How can a small protein grip a surface made largely of greasy helical side chains, yet bordered by charges and a loop? That is the problem posed by this metal-binding protein from Methanopyri. Nothing here has been assayed: the structures and all effects on binding are a model's predictions.

The target sequence is: MRKDELYLLHSVLYYVVRFLEQEGYLSEEDLEPYHEFEVYPGHLHKTKLQHKCAVFILAYILADVVSREGREKDRSFGKAEGLVHRIQQLLDELFETLEMRGEKVPEKLVRST

The starting binder, with three helices, is: DDPLLEEIVDLILEFAEDFIKNGGKSGRAVIKFIRKIIALVKNFPNNNSKIVKKLLKKLKKLMKK

Here is the predicted structure of the unmutated complex.
């Protein structure tokens, strides 16, 4: 995926997450890993890898809230939960790459040892 | 990974559709949300992204009901 496509997708996911926060489906605590990472859609100087990580952090948050809402409303539960697991695996790989480059990663989404 | 991003887009589309159909009191808020997304895509210099075009097309259909 090109860097400009990542910027657009990052912005879209950002607005989705902010909308859900405004409507009460997400708390500031749910968003903490994203804010800890400190890569926002307007940060054009940040790298493609950093924006990719930010995109997948937001995707994780979205899949998690959909999984929670589906569990309570009996819809799309297994599909969203499967996505949460797959996103977490990808984030583990991306965070290892960032750490090898000496770059910051959010502690809440890093796997506990 | 592009396949995983496409699945995420599909998840967003399903969530938005369910939210519009079942959100009740939030219908106006969803409309404002969709307008912001459409405006964002229209302001991009290059909107050829397959993922974004798919999302935009689906959201515009929901607005036209």
């Amino acid at each position: 995926m090109r860097k400009d496509e990542l910027y657009l997708l990052h912005s879209v996911l950002y607005y989705v997450v902010r909308f859900l926060e405004q409507e009460g489906y997400l708390s500031e605590e749910d968003l903490e890993p994203y804010h800890e990472f400190e890569v926002y859609p307007g940060h054009l100087h940040k790298t493609k890898l950093q924006h990719k990580c930010a995109v997948f952090i937001l995707a994780y948050i979205l899949a998690d809230v959909v999984s929670r809402e589906g569990r309570e409303k009996d819809r799309s539960f297994g599909k969203a939960e499967g996505l949460v697991h797959r996103i977490q695996q990808l984030l583990d790989e991306l965070f290892e790459t960032l750490e090898m480059r000496g770059e910051k990663v959010p502690e809440k989404l890093v796997r506990s040892t | 990974d592009d396949p995983l991003l496409e699945e995420i887009v599909d998840l967003i589309l399903e969530f938005a559709e369910d939210f519009i159909k079942n959100g009740g009191k939030s219908g106006r808020a969803v409309i404002k949300f969709i307008r912001k997304i459409i405006a964002l895509v229209k302001n991009f210099p290059n909107n050829n992204s397959k993922i974004v075009k798919k999302l935009l097309k689906k959201l515009k259909k929901l607005m036209k009901k």

Every substitution is in the binder, and each design is compared with the best so far, the working design.

## Positions 4, 8, 12 and 36

What happens with L4I, I8F and I12R in helix 1, and K36E in helix 2? The design ranks far worse. The binder cannot be placed reliably, so its new contacts are unknown. Binder I12 lies against target L13 and L62, probably a costly place to bury arginine's charge, though any of the four could be responsible.

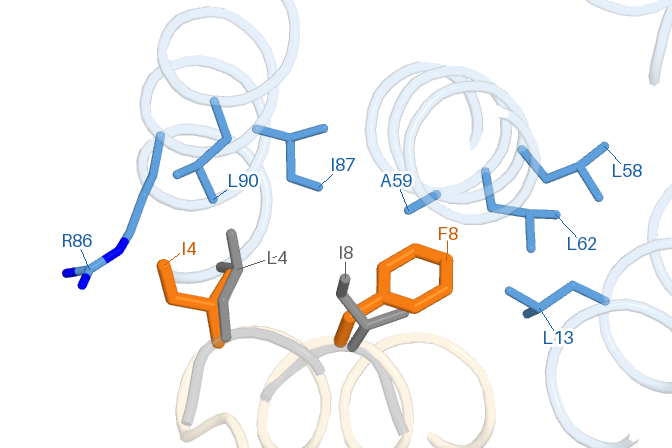
I8F and L4I near target A59, L62 and I87, with old side chains gray, new ones orange and target residues blue. Throughout, dashed lines are the polar contacts of just the one model drawn; the text follows the consensus of the predictions, so the two can differ.

## Positions 18 and 36

How do D18Y in helix 1 and K36F in helix 2 fare? They bring a large predicted gain and enter the working design. Where aspartate makes no lasting contact, tyrosine reaches target K73, R75 and F77. Phenylalanine, like the lysine before it, meets target Y15. Both rings plausibly bury more surface, but their contributions cannot be separated.

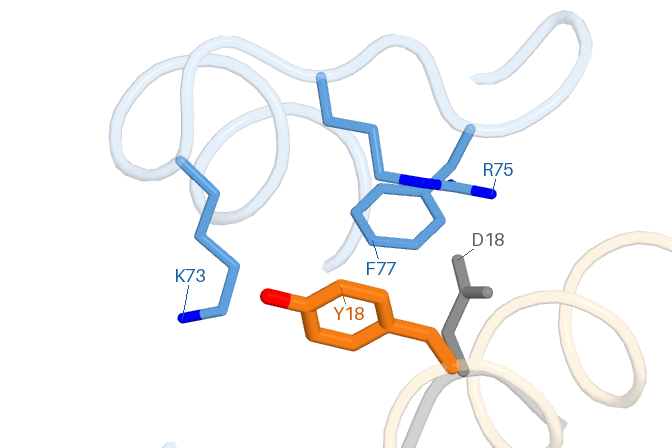
D18Y with target K73, R75 and F77.

## Positions 11, 14, 29 and 30

What about L11M and E14R in helix 1, with A29G and V30P in helix 2? The predicted loss is large, and no dependable complex emerges. Arginine reverses a charge that pairs with target R75, while glycine and proline may destabilize the helix where it meets target F19.

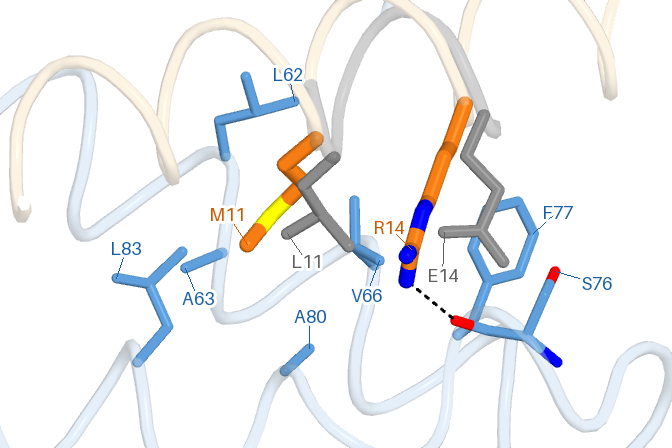
L11M and E14R with target V66, F77 and L83.

## Positions 13 and 19

Do L13V and F19R, both in helix 1, help? The design ranks better, and both are kept. Arginine rests against target Y25, as phenylalanine does, and adds a hydrogen bond, which may suit this partly polar edge. Position 13 has no steady contact before or after, so any effect there is presumably indirect.

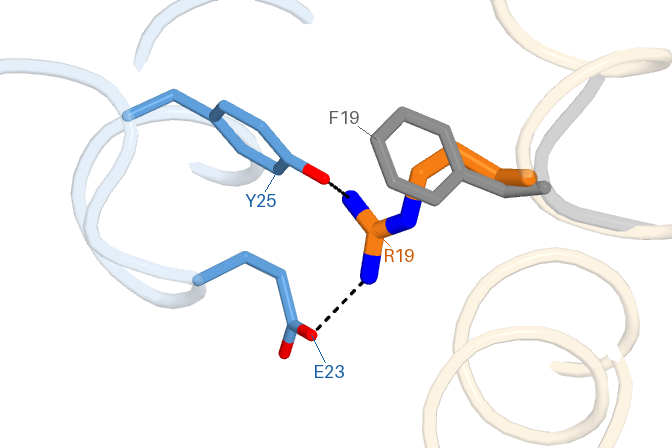
F19R with target E23 and Y25.

## Positions 8 and 14

What follows from I8L and E14I in helix 1? A predicted loss. Leucine trades target I87 for L13, L62 and L83, staying in a nonpolar setting. Isoleucine at 14 keeps target F77 but cannot form the salt bridge to R75, perhaps the greater cost.

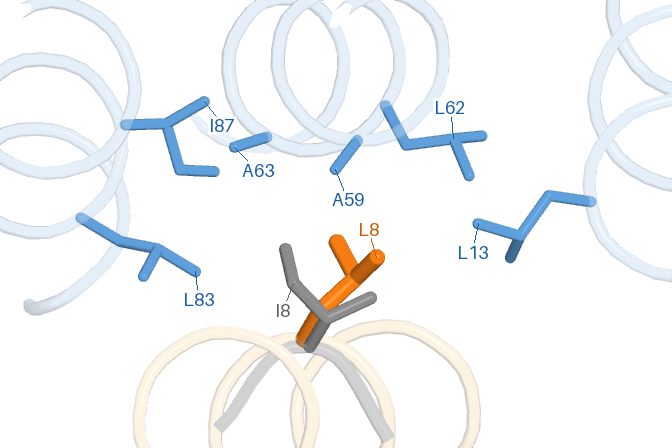
I8L with target L13, A59, L62, L83 and I87.

## Positions 4 and 18

How does helix 1 take L4F with Y18L? This design ranks far worse. Phenylalanine keeps leucine's neighbors and adds target L83. At 18, leucine retains only target F77, giving up R75 and tyrosine's hydrogen bond to E69. That shrinking contact is a plausible cause, though the bulk at 4 may matter too.

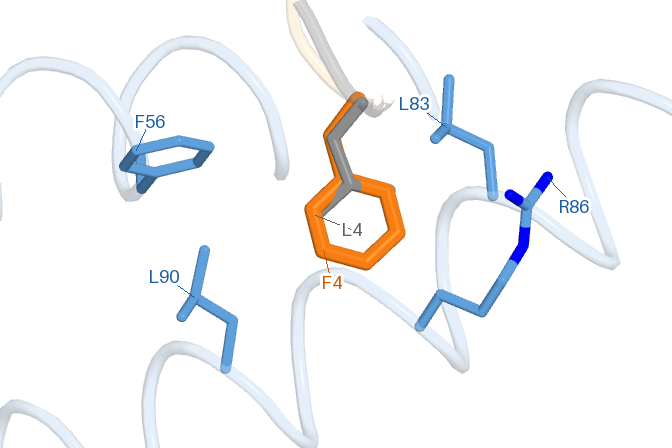
L4F with target F56, L83, R86 and L90.

## Positions 36 and 52

And F36I in helix 2 with V52W in helix 3? The result is a large predicted loss. Isoleucine lets go of target Y15, suggesting that it lacks the ring's reach. Tryptophan adds target V12 to valine's L8 and L9, but touching more residues need not mean fitting better.

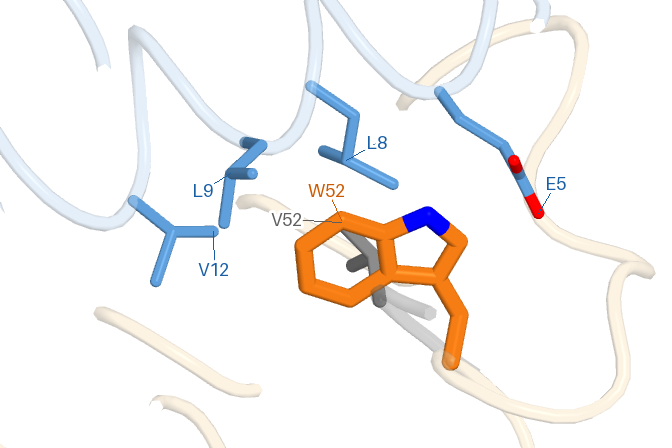
V52W with target L8, L9 and V12.

## Positions 5 and 44

What comes of L5R in helix 1 and F44M in the loop after helix 2? The design ranks far worse, and its position on the target is uncertain. Arginine brings charge to a spot against target L9 and F56, while methionine removes a ring from target Y7, L8 and S11. Either could disrupt packing.

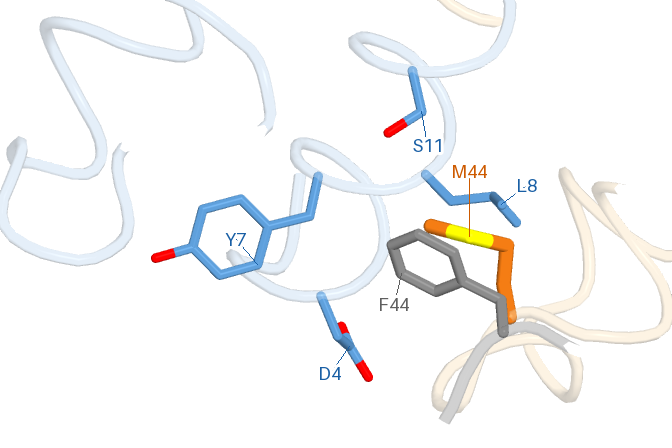
F44M with target Y7, L8 and S11.

## Positions 5, 33, 37 and 44

Suppose the substitutions are all nonpolar: L5V, F33M, I37V and F44L? A large predicted loss follows, without a trustworthy placement. Each side chain gets smaller, including binder F33, which covers target Y15, V16 and F19. Greasiness alone seems insufficient without the right size and shape.

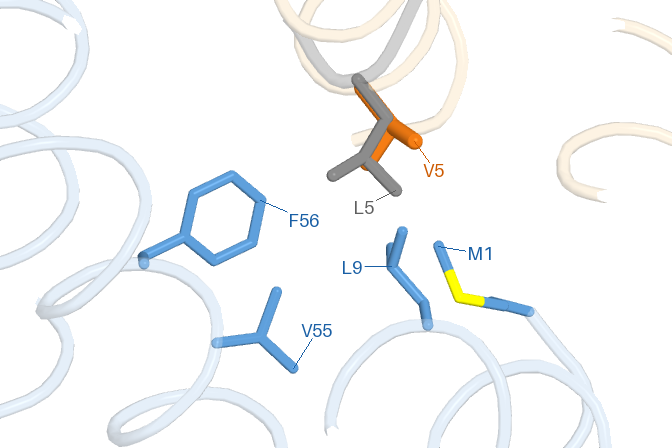
L5V with target L9, V55 and F56.

## Positions 1, 22, 37 and 47

What of D1T at the N-terminus, N22Q in helix 1, I37L in helix 2 and N47V in a loop? Together they give a predicted gain, and all four join the working design. Asparagine only grazes target L8, whereas valine settles against D4, E5 and L8, a possible source of the gain. Leucine's contacts stay light, position 22 remains off the interface, and threonine gives up a salt bridge to target K52.

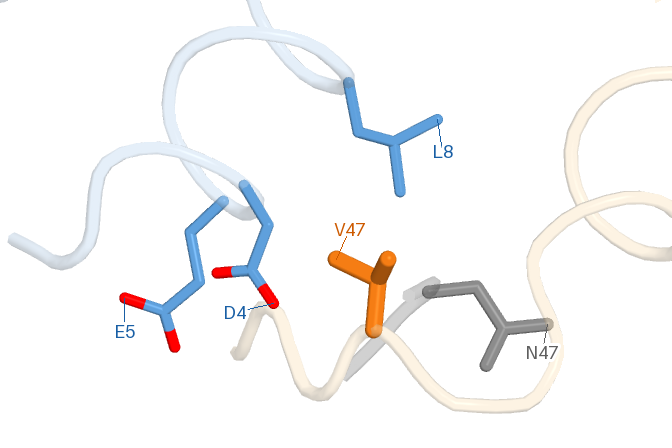
N47V with target D4, E5 and L8.

## Positions 7, 14, 15 and 19

Can helix 1 accommodate E7N, E14S, F15Y and R19E? The design ranks far worse. Salt bridges to target R86 and R75 vanish, and tyrosine at 15 loses target L20. Positions 15 and 19 form new polar links to target K73, which apparently do not compensate.

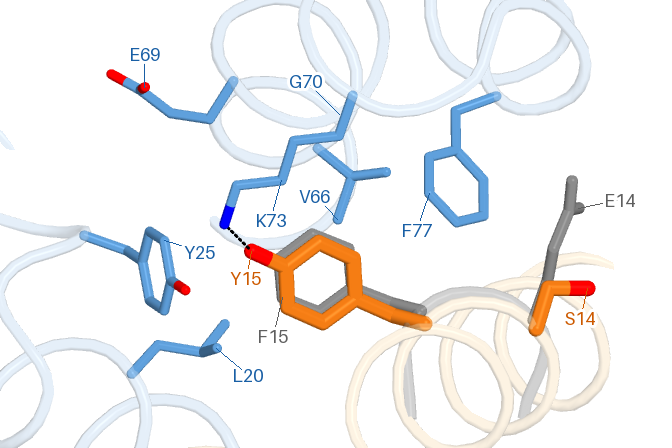
F15Y and E14S with target L20, Y25, K73 and F77.

## Positions 18 and 19

Where do Y18L and R19N leave helix 1? With a predicted loss. The shorter side chains merely brush target R75 and Y25, and the hydrogen bonds to target E69 and Y25 disappear. Binder E14 also loses its salt bridge, suggesting that these neighbors hold the target's loop together.

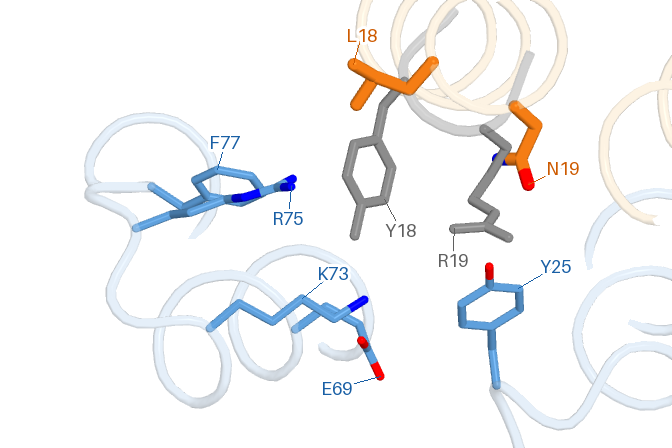
Y18L and R19N with target Y25, E69, R75 and F77.

## Positions 14 and 51

What do E14D in helix 1 and I51N in helix 3 do? They make a design that ranks worse. Aspartate keeps the charge but, probably for lack of length, misses both target R75 and the G78 backbone. Position 51 only exchanges a faint contact with target L9 for one with E5.

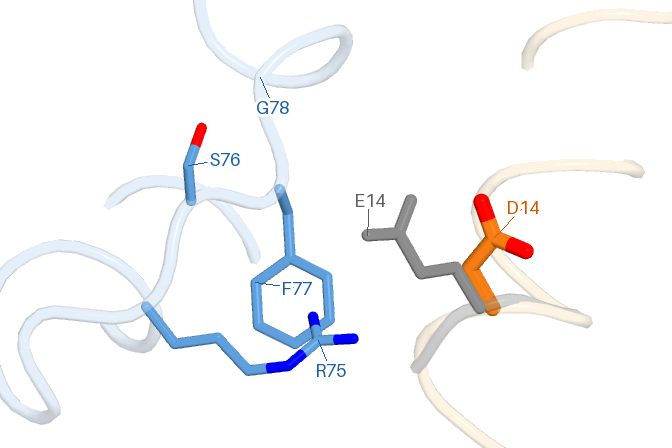
E14D with target R75, F77 and G78.

## Positions 33, 36, 37 and 44

How about F33M, F36L and L37R in helix 2, plus F44S in the loop? The predicted loss is large. Three rings go: position 33 keeps only target F19, 36 leaves target Y15, and 44 leaves target L8. Arginine lies along Y15 but seems a poor replacement for that nonpolar cover.

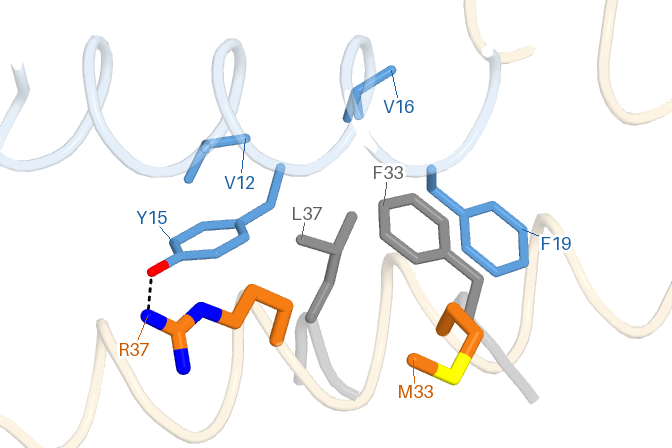
F33M and L37R with target Y15, V16 and F19.

## Positions 11, 12, 19 and 52

What changes with L11I, I12V and R19Y in helix 1, and V52I in helix 3? The design ranks about level, so the working design stands. Positions 11, 12 and 52 keep broadly similar nonpolar surroundings. Tyrosine stays beside target Y25 and hydrogen-bonds to E69, while binder Y18 loses its own bond there. Small effects may be cancelling.

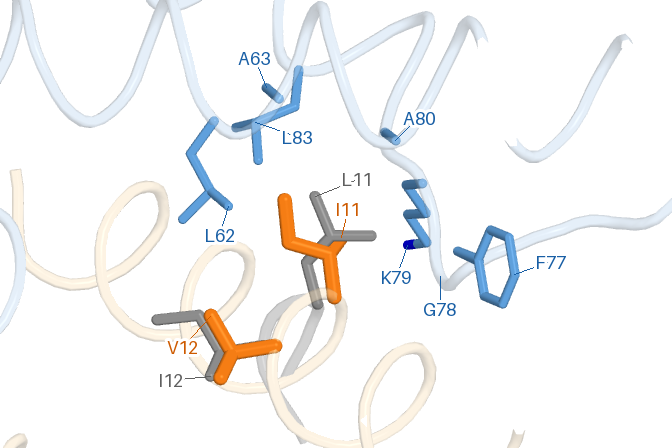
L11I and I12V with target L62, A63, F77 and A80.

## Positions 1, 7, 29 and 33

What results from T1N, E7D in helix 1, and A29D and F33V in helix 2? The design ranks worse. Asparagine gains a hydrogen bond to target K52, and aspartate at 7 preserves the bridge to target R86. However, aspartate at 29 approaches the like charge of target E23, and valine loses target Y15 and V16, both likely costs.

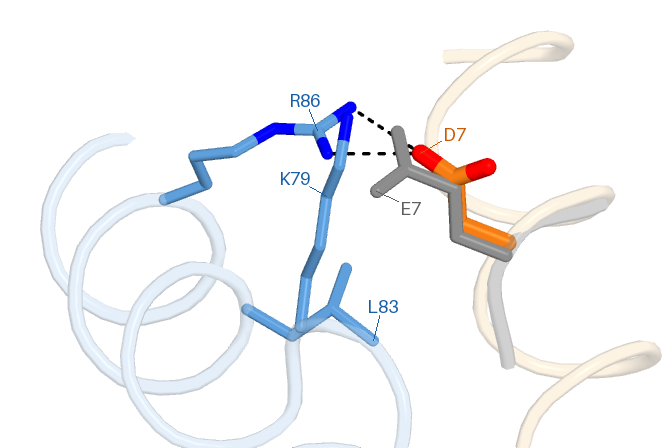
E7D with target L83 and R86.

## What this target asks for

The best design carries D1T, L13V, D18Y, F19R, N22Q, K36F, I37L and N47V. It ranks far better than the start, with a confidently predicted interface.

Its sequence is: TDPLLEEIVDLIVEFAEYRIKQGGKSGRAVIKFIRFLIALVKNFPNVNSKIVKKLLKKLKKLMKK

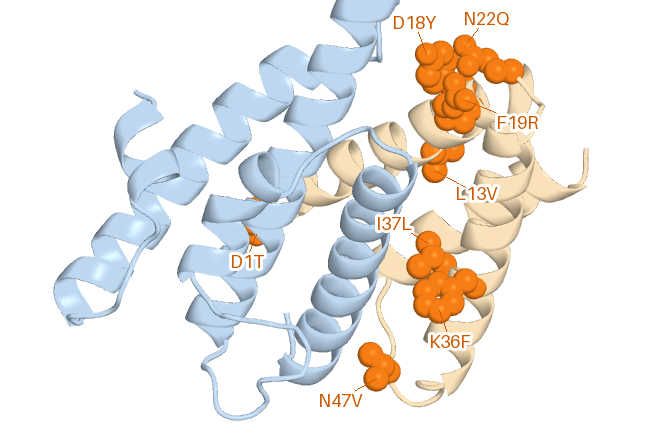
The final complex, with the target pale blue, the binder pale orange and side chains that differ from the start as orange spheres.

Because the substitutions come in groups, the lessons for single positions are inferences. The predictions favor aliphatic side chains at binder positions 4, 5, 8, 11 and 12, and phenylalanine at 15, against the target's nonpolar helical surface. Near the target's loop they favor glutamate at 14, long enough to reach R75, tyrosine at 18 against F77 and E69, and a long hydrogen-bonding residue at 19 beside Y25. An acid at 7 pairs with target R86.

Further along the binder, they favor phenylalanines at 33 and 36 over target Y15, another at 44 on target L8, and compact nonpolar residues at 47 and 52. They disfavor shrinking those rings, burying charge in the greasy center, placing an acid near target E23, and putting glycine or proline into helix 2.